# A nanobody against an archaeal OB domain

The surface covered by the starting nanobody was a stretch of β-strands and adjoining loops on an OB domain-containing protein from Archaea. Exposed aromatic rings lay there among arginines and glutamates, and all three binder CDRs reached them, along with part of the framework.

Target sequence: MKAKDLRAESKVDSIELTVTSKGEVREFSSRSGAVGKVCDCKVKDADGDELQVTLWNEEIERVQANDRIRISNGWVREWRGNLQVSAGRYGRLEVLK

Starting nanobody sequence: QVQLQESGGGLVQAGGSLRLSCKASGIDFDVSEVTWYRQAPGKERELVALINIFGDTYTVDSVKGRFTISRDNVQNTVYLEMNNLKPEDTAVYYCNAFDSLELVAYWGQGTQVTVSS

None of these binders was made or assayed, and every structure and outcome was computed. Residues are numbered sequentially along each chain, not by an antibody scheme. A script chose the mutations, and each variant was built on the running best and compared with it.

## The binder loops around target Phe28 and Trp56

The first variant combined Thr35Asp in CDR1 with Leu101Lys in CDR3. Binder Thr35 had only grazed target Arg77, while Leu101 had rested against target Phe28. With both mutations, predicted affinity fell sharply. The complex could not be modelled reliably, leaving no new contacts to read. A charged lysine may have been a poor substitute for leucine beside an aromatic ring, but the aspartate could also have been responsible. The starting design remained the running best.

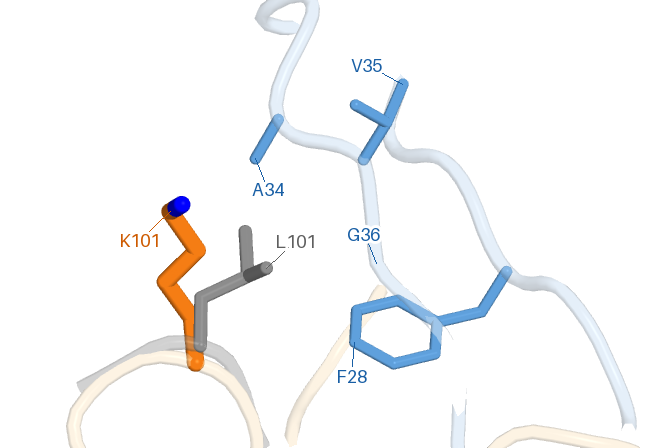
Leu101Lys near target Phe28, Ala34, Val35 and Gly36, with the old side chain gray, the new one orange and target residues blue. Each close-up shows one of several predicted models, with close polar atoms joined by dashes; the text follows the consensus of the predictions, so the two can differ.

Next came Phe54Leu in CDR2 and Leu103Ile in CDR3. Binder Phe54 had lain against target Arg26, Phe28 and Val38. Binder Leu103 had touched target Trp56, Gly88 and Arg89, and shared a backbone hydrogen bond with that arginine. Incorporating the pair greatly reduced predicted affinity. Leu54 kept Arg26 and Val38 but lost Phe28. Ile103 met target Trp75 and Gly88, giving up Trp56 and Arg89, and binder Val104 also left Arg89. Both replacements were hydrophobic, which suggested that shape mattered as well. Neither was kept.

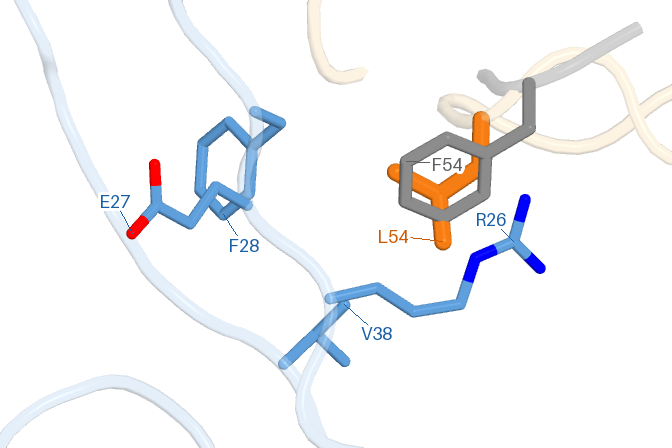
Phe54Leu beside target Arg26, Glu27, Phe28 and Val38.

Thr57Asp in CDR2 was paired with Leu103Met. Binder Thr57 had made only glancing contact with target Arg80, and Leu103 had bridged Trp56 and the Arg89 loop. The predicted effect was weaker binding. Asp57 formed a backbone hydrogen bond to Arg80, but Met103 lay against target Trp75, Ser86 and Gly88 without the bond to Arg89. Binder Phe98 also traded Trp56 for Trp75. A shifted CDR3 may have cost more than the new bond supplied, and the running best stood.

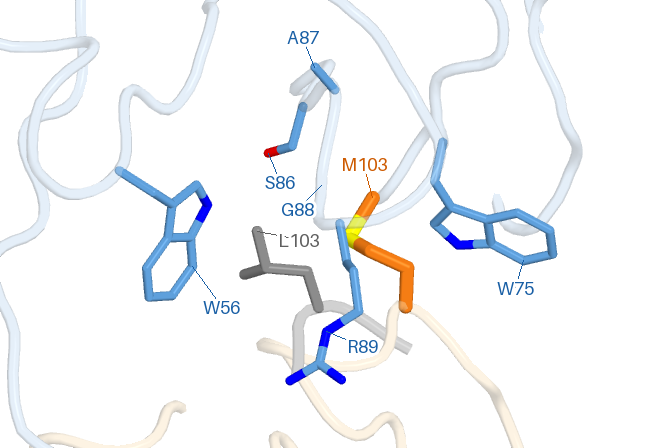
Leu103Met among target Trp56, Trp75, Ser86, Ala87, Gly88 and Arg89.

## CDR2 and the target's Arg26 strand

Asp30Glu in CDR1 was tried with Phe54Leu. Binder Asp30 had lain against target Arg31, forming a salt bridge and a hydrogen bond to its backbone, while Phe54 had covered Arg26, Phe28 and Val38. When these mutations were introduced, the complex was predicted to be much weaker. No dependable arrangement of the chains emerged. Phe54Leu had now appeared in two large losses, casting suspicion on removal of the ring without clearing the longer acid. Both were discarded.

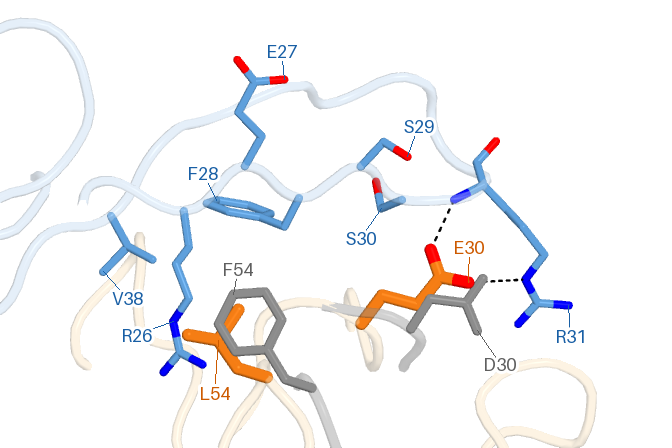
Asp30Glu and Phe54Leu with the target strand from Arg26 to Ser30, plus Arg31 and Val38.

Phe54Val was then combined with Asn96Tyr in CDR3. Binder Phe54 had sat by target Phe28, and Asn96 had hydrogen-bonded to target Arg77. This variant gave a large predicted loss of affinity, and its placement on the target was uncertain. Valine may have been too short to span the patch beneath Phe54, and tyrosine too bulky for the asparagine's place. The variant was dropped.

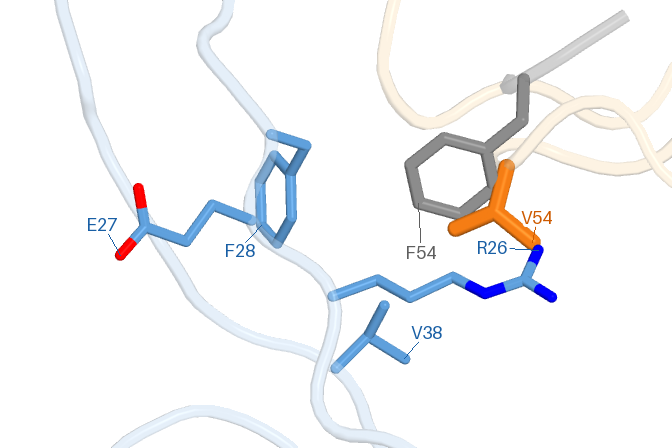
Phe54Val near target Arg26, Glu27, Phe28 and Val38.

Another variant changed CDR2 at two positions, Phe54Glu and Tyr58Phe. Binder Phe54 had contacted Arg26, Phe28 and Val38, and Tyr58 had leaned on target Trp79 and Arg80. The variant lost much of its predicted affinity and yielded no trustworthy complex. Glutamate could in principle pair with Arg26, but probably suited the nonpolar Phe28 and Val38 poorly. The effect of removing the tyrosine hydroxyl could not be separated, and neither mutation was retained.

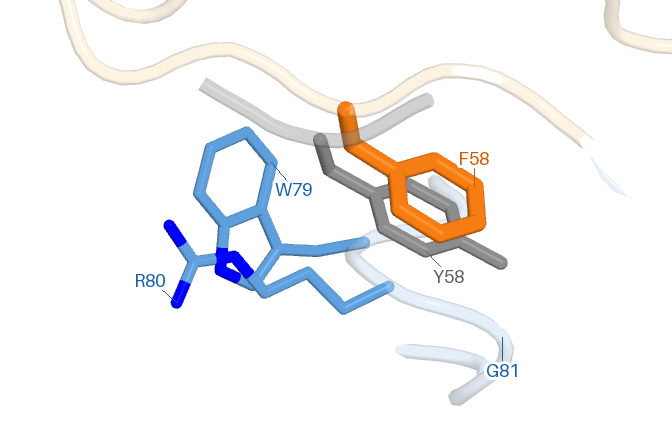
Tyr58Phe beside target Trp79, Arg80 and Gly81.

## CDR3 and the target's Arg89 loop

Phe54Asp was paired with Leu103Tyr, replacing the binder's ring at target Phe28 and its leucine between target Trp56 and Arg89. With these in place, affinity was predicted to fall steeply. The binding geometry was unresolved. Aspartate offered little nonpolar surface, and tyrosine may not have fitted the leucine's space, so either could have contributed. The running best was unchanged.

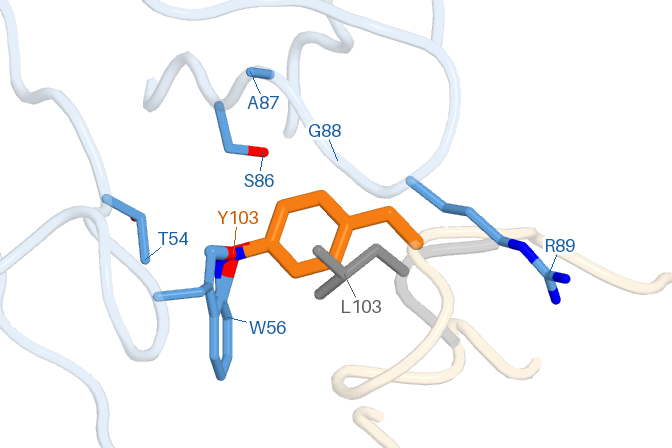
Leu103Tyr near target Thr54, Trp56, Ser86, Ala87, Gly88 and Arg89.

Tyr58Arg came with Leu103Ile. Binder Tyr58 had contacted target Trp79 and Arg80, and Leu103 had been backbone-bonded to Arg89. Incorporating them strongly reduced predicted affinity, with no reliable model to inspect. Arg58 might have been repelled by Arg80, while isoleucine, which branches close to the backbone, might have disturbed CDR3. Both were set aside.

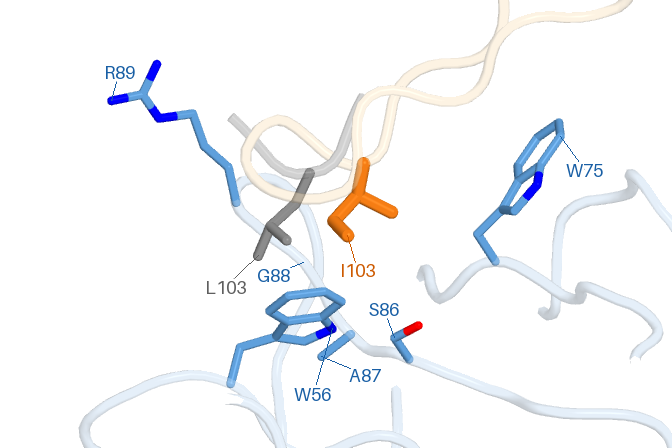
Leu103Ile with target Trp56, Trp75, Ser86, Ala87, Gly88 and Arg89.

Asp28Phe in CDR1 accompanied Leu103Thr. Binder Asp28 had hydrogen-bonded to target Ser30, and Leu103 had touched Trp56, Gly88 and Arg89. The computed effect was that binding got weaker. The new phenylalanine lay against target Phe28 and Ser30, while Thr103 touched only Trp75. Binder Asp30 lost its salt bridge to Arg31, and Val104 left Arg89, although binder Glu102 gained packing there. The added aromatic contact apparently did not offset the losses, and the variant was not kept.

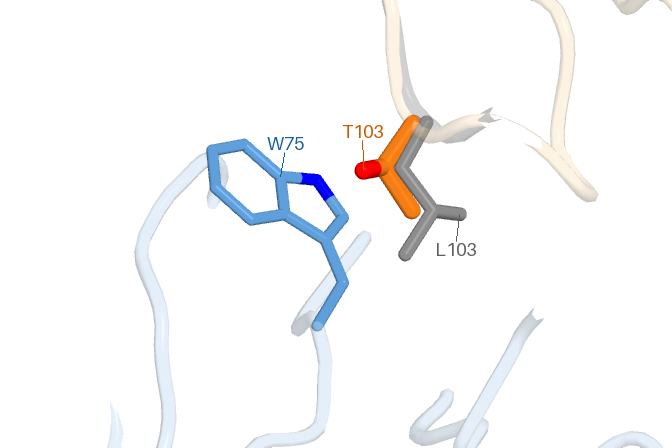
Leu103Thr by target Trp75, with the old binder laid onto the new pose.

Ile53Leu in CDR2 was combined with Leu103Tyr. Binder Ile53 had touched target Phe28, and Leu103 had nestled against Trp56 and the Arg89 loop. When the pair was introduced, the predicted complex was far weaker and could not be positioned with confidence. Tyrosine at 103 had now featured in two large losses, making it the likelier cause, though Ile53Leu was never tried alone. The starting design stayed the running best.

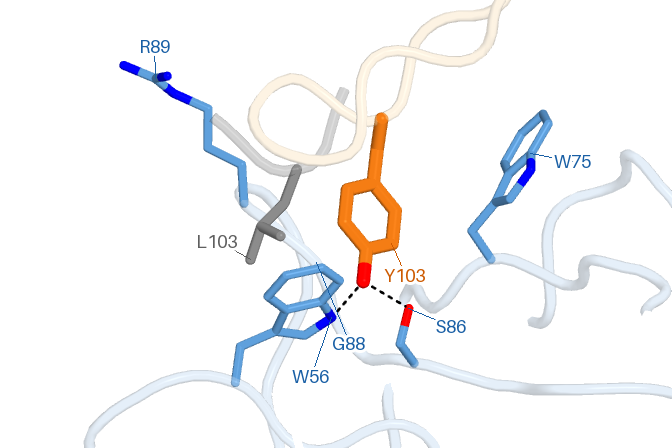
Leu103Tyr among target Trp56, Trp75, Ser86, Gly88 and Arg89.

## Around target Arg26, Arg31 and Arg77

Phe54Asp returned alongside Asp56Gly in CDR2. Both old binder residues had met target Arg26, Phe54 through packing and Asp56 through a salt bridge. The variant showed a large loss in predicted affinity and no credible docked structure. Moving the acid from position 56 to 54 apparently could not replace the ring and salt bridge together, and glycine may also have loosened the loop. Neither mutation went forward.

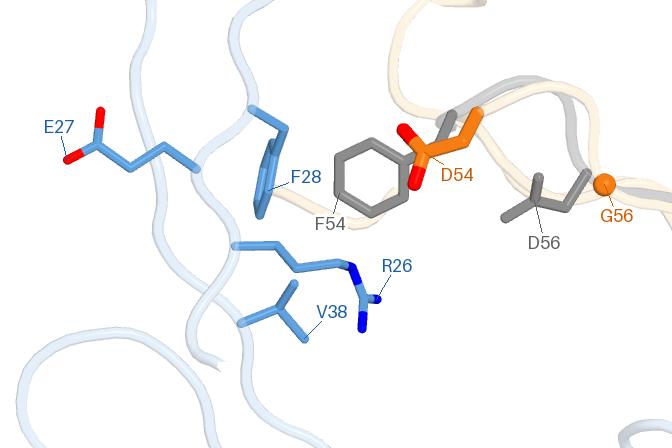
Phe54Asp and Asp56Gly near target Arg26, Glu27, Phe28 and Val38.

Asp30Arg was tried with Leu101Gly. Binder Asp30 had paired with target Arg31, and Leu101 had covered part of target Phe28. This variant lost heavily in predicted affinity, and its contacts could not be assigned. Glycine removed a nonpolar side chain and may have made CDR3 too flexible. The charge reversal came with it, so the result could not establish whether position 30 tolerated arginine. The running best held.

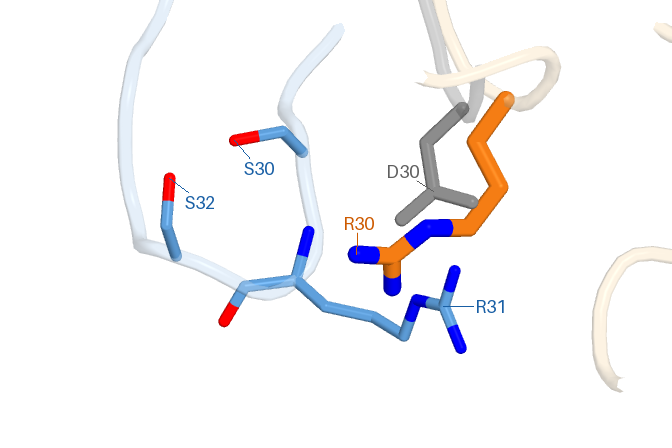
Asp30Arg near target Ser30, Arg31 and Ser32, with the variant laid onto the earlier design's pose.

Ile53Val and Asp56Glu were introduced together in CDR2. Binder Ile53 had rested on target Phe28, and Asp56 had formed the salt bridge to Arg26. With both mutations, predicted affinity rose. Val53 still touched Phe28, while Glu56 kept the salt bridge and also reached target Trp79. In the framework, binder Glu44 gained a salt bridge to target Arg7, and Leu47 met target Glu9. The longer acid may have helped by adding packing at the same charge, though its share was not isolated. This variant became the running best.

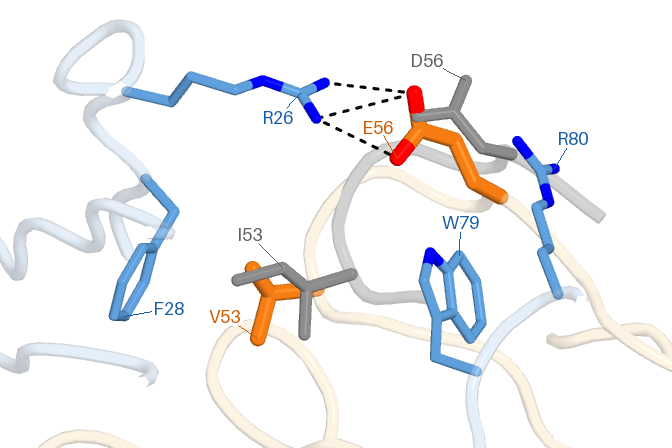
Asp56Glu and Ile53Val with target Arg26, Phe28, Trp79 and Arg80.

On that background, Glu33Trp in CDR1 was paired with Leu103Arg. Binder Glu33 had touched target Trp56 and formed a salt bridge to Arg77, and Leu103 had retained its contacts with Trp56, Gly88 and Arg89. Incorporating these mutations cut predicted affinity sharply. Trp33 lay against target Arg77, Glu78, Trp79 and Gln84. Arg103 touched target Trp75 and hydrogen-bonded to the backbones of target Asn73 and Ala87, but lost Trp56 and Arg89. The recently gained framework contacts also vanished. The larger side chains seemed to have displaced the binder, and both were rejected.

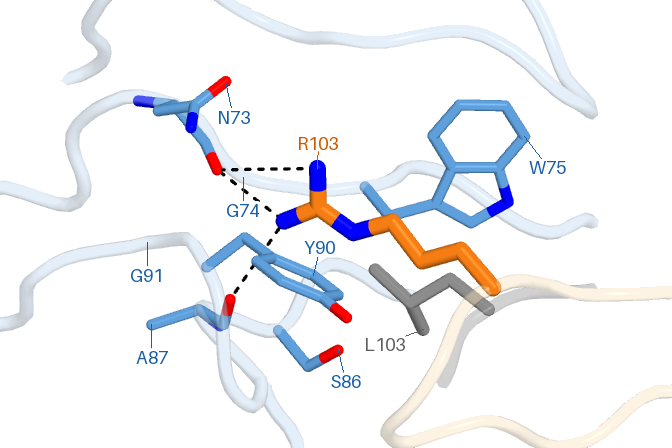
Leu103Arg near target Asn73, Trp75, Ser86, Ala87 and Tyr90, with the old binder laid onto the new pose.

Asp30Tyr was combined with Ser100Ala in CDR3. Binder Asp30 had touched target Ser30 and held Arg31 by a salt bridge and a hydrogen bond. Binder Ser100 had sat against target Phe28 and Trp56, its backbone bonded to target Asn57. The predicted effect was stronger binding. Tyr30 simply lay against Arg31, and Ala100 preserved the serine's contacts. Alanine may have suited the aromatic surroundings better than a hydroxyl did, although the contacts alone did not explain the gain. Both mutations entered the running best.

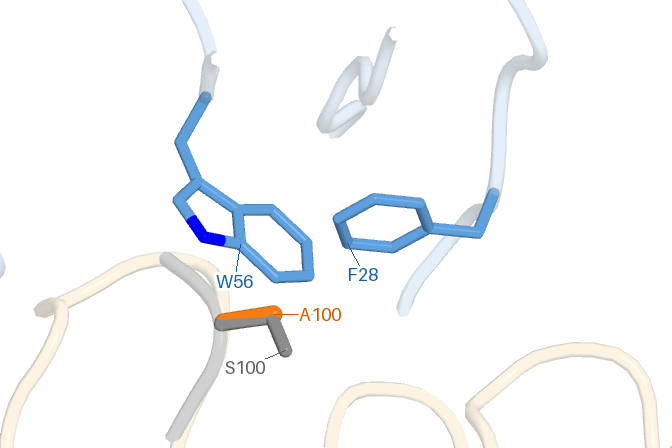
Ser100Ala beside target Phe28 and Trp56.

Tyr30Arg and Glu33Ile were then made in CDR1. Binder Tyr30 had leaned on target Arg31, and Glu33 had touched Trp56 while pairing with Arg77. When these were introduced, the complex was predicted to be tighter. Arg30 lay against Arg31 despite their like charges, and Ile33 kept Trp56 without the salt bridge. Binder Leu50 now met Arg77, and Val104 reached target Tyr90. Nonpolar packing around Trp56 and Arg77 may have outweighed the electrostatic cost, but neither mutation could be credited alone. Both were kept. Arginine at 30 was thus tolerated here, which pointed tentatively to Leu101Gly as the trouble in the earlier pairing.

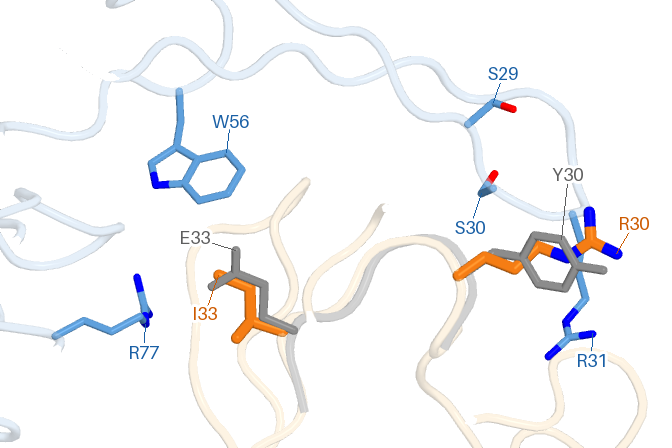
Tyr30Arg and Glu33Ile with target Ser29, Ser30, Arg31, Trp56 and Arg77.

## The interface as a whole

That variant was the overall best, differing from the start by Asp30Arg, Glu33Ile, Ile53Val, Asp56Glu and Ser100Ala. Its predicted binding was far better than the starting design's, and its interface was modelled with confidence.

Final nanobody sequence: QVQLQESGGGLVQAGGSLRLSCKASGIDFRVSIVTWYRQAPGKERELVALINVFGETYTVDSVKGRFTISRDNVQNTVYLEMNNLKPEDTAVYYCNAFDALELVAYWGQGTQVTVSS

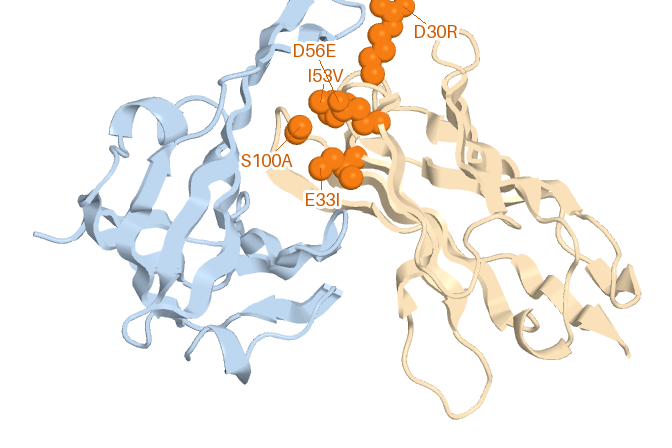
The whole final complex, with the target pale blue, the binder pale orange and side chains that differ from the start as orange spheres.

The predictions favored nonpolar cover for the target's exposed rings. Binder Val31, Val53, Phe54, Ala100 and Leu101 surrounded target Phe28, while Ile33, Phe98, Ala100 and Leu103 met target Trp56. Binder Leu50 and Tyr58 lay against target Trp79. Every variant that replaced Phe54, Tyr58, Leu101 or Leu103 fared worse, although always alongside a second mutation. The case was strongest for an aromatic ring at 54 and for leucine at 103, whose replacements, wherever they could be modelled, lost Trp56 and the backbone bond to Arg89.

The favored design also placed acids at binder positions 56, 102 and 28, opposite target Arg26, Arg89 and Arg31, with Asp28 supplying the salt bridge once made by Asp30. Acids at 30 and 33 were dispensable, so not every nearby arginine needed another charged partner. The predictions argued against small or charged residues at 54 and 101, and against trading Leu103's fit for contacts toward target Trp75.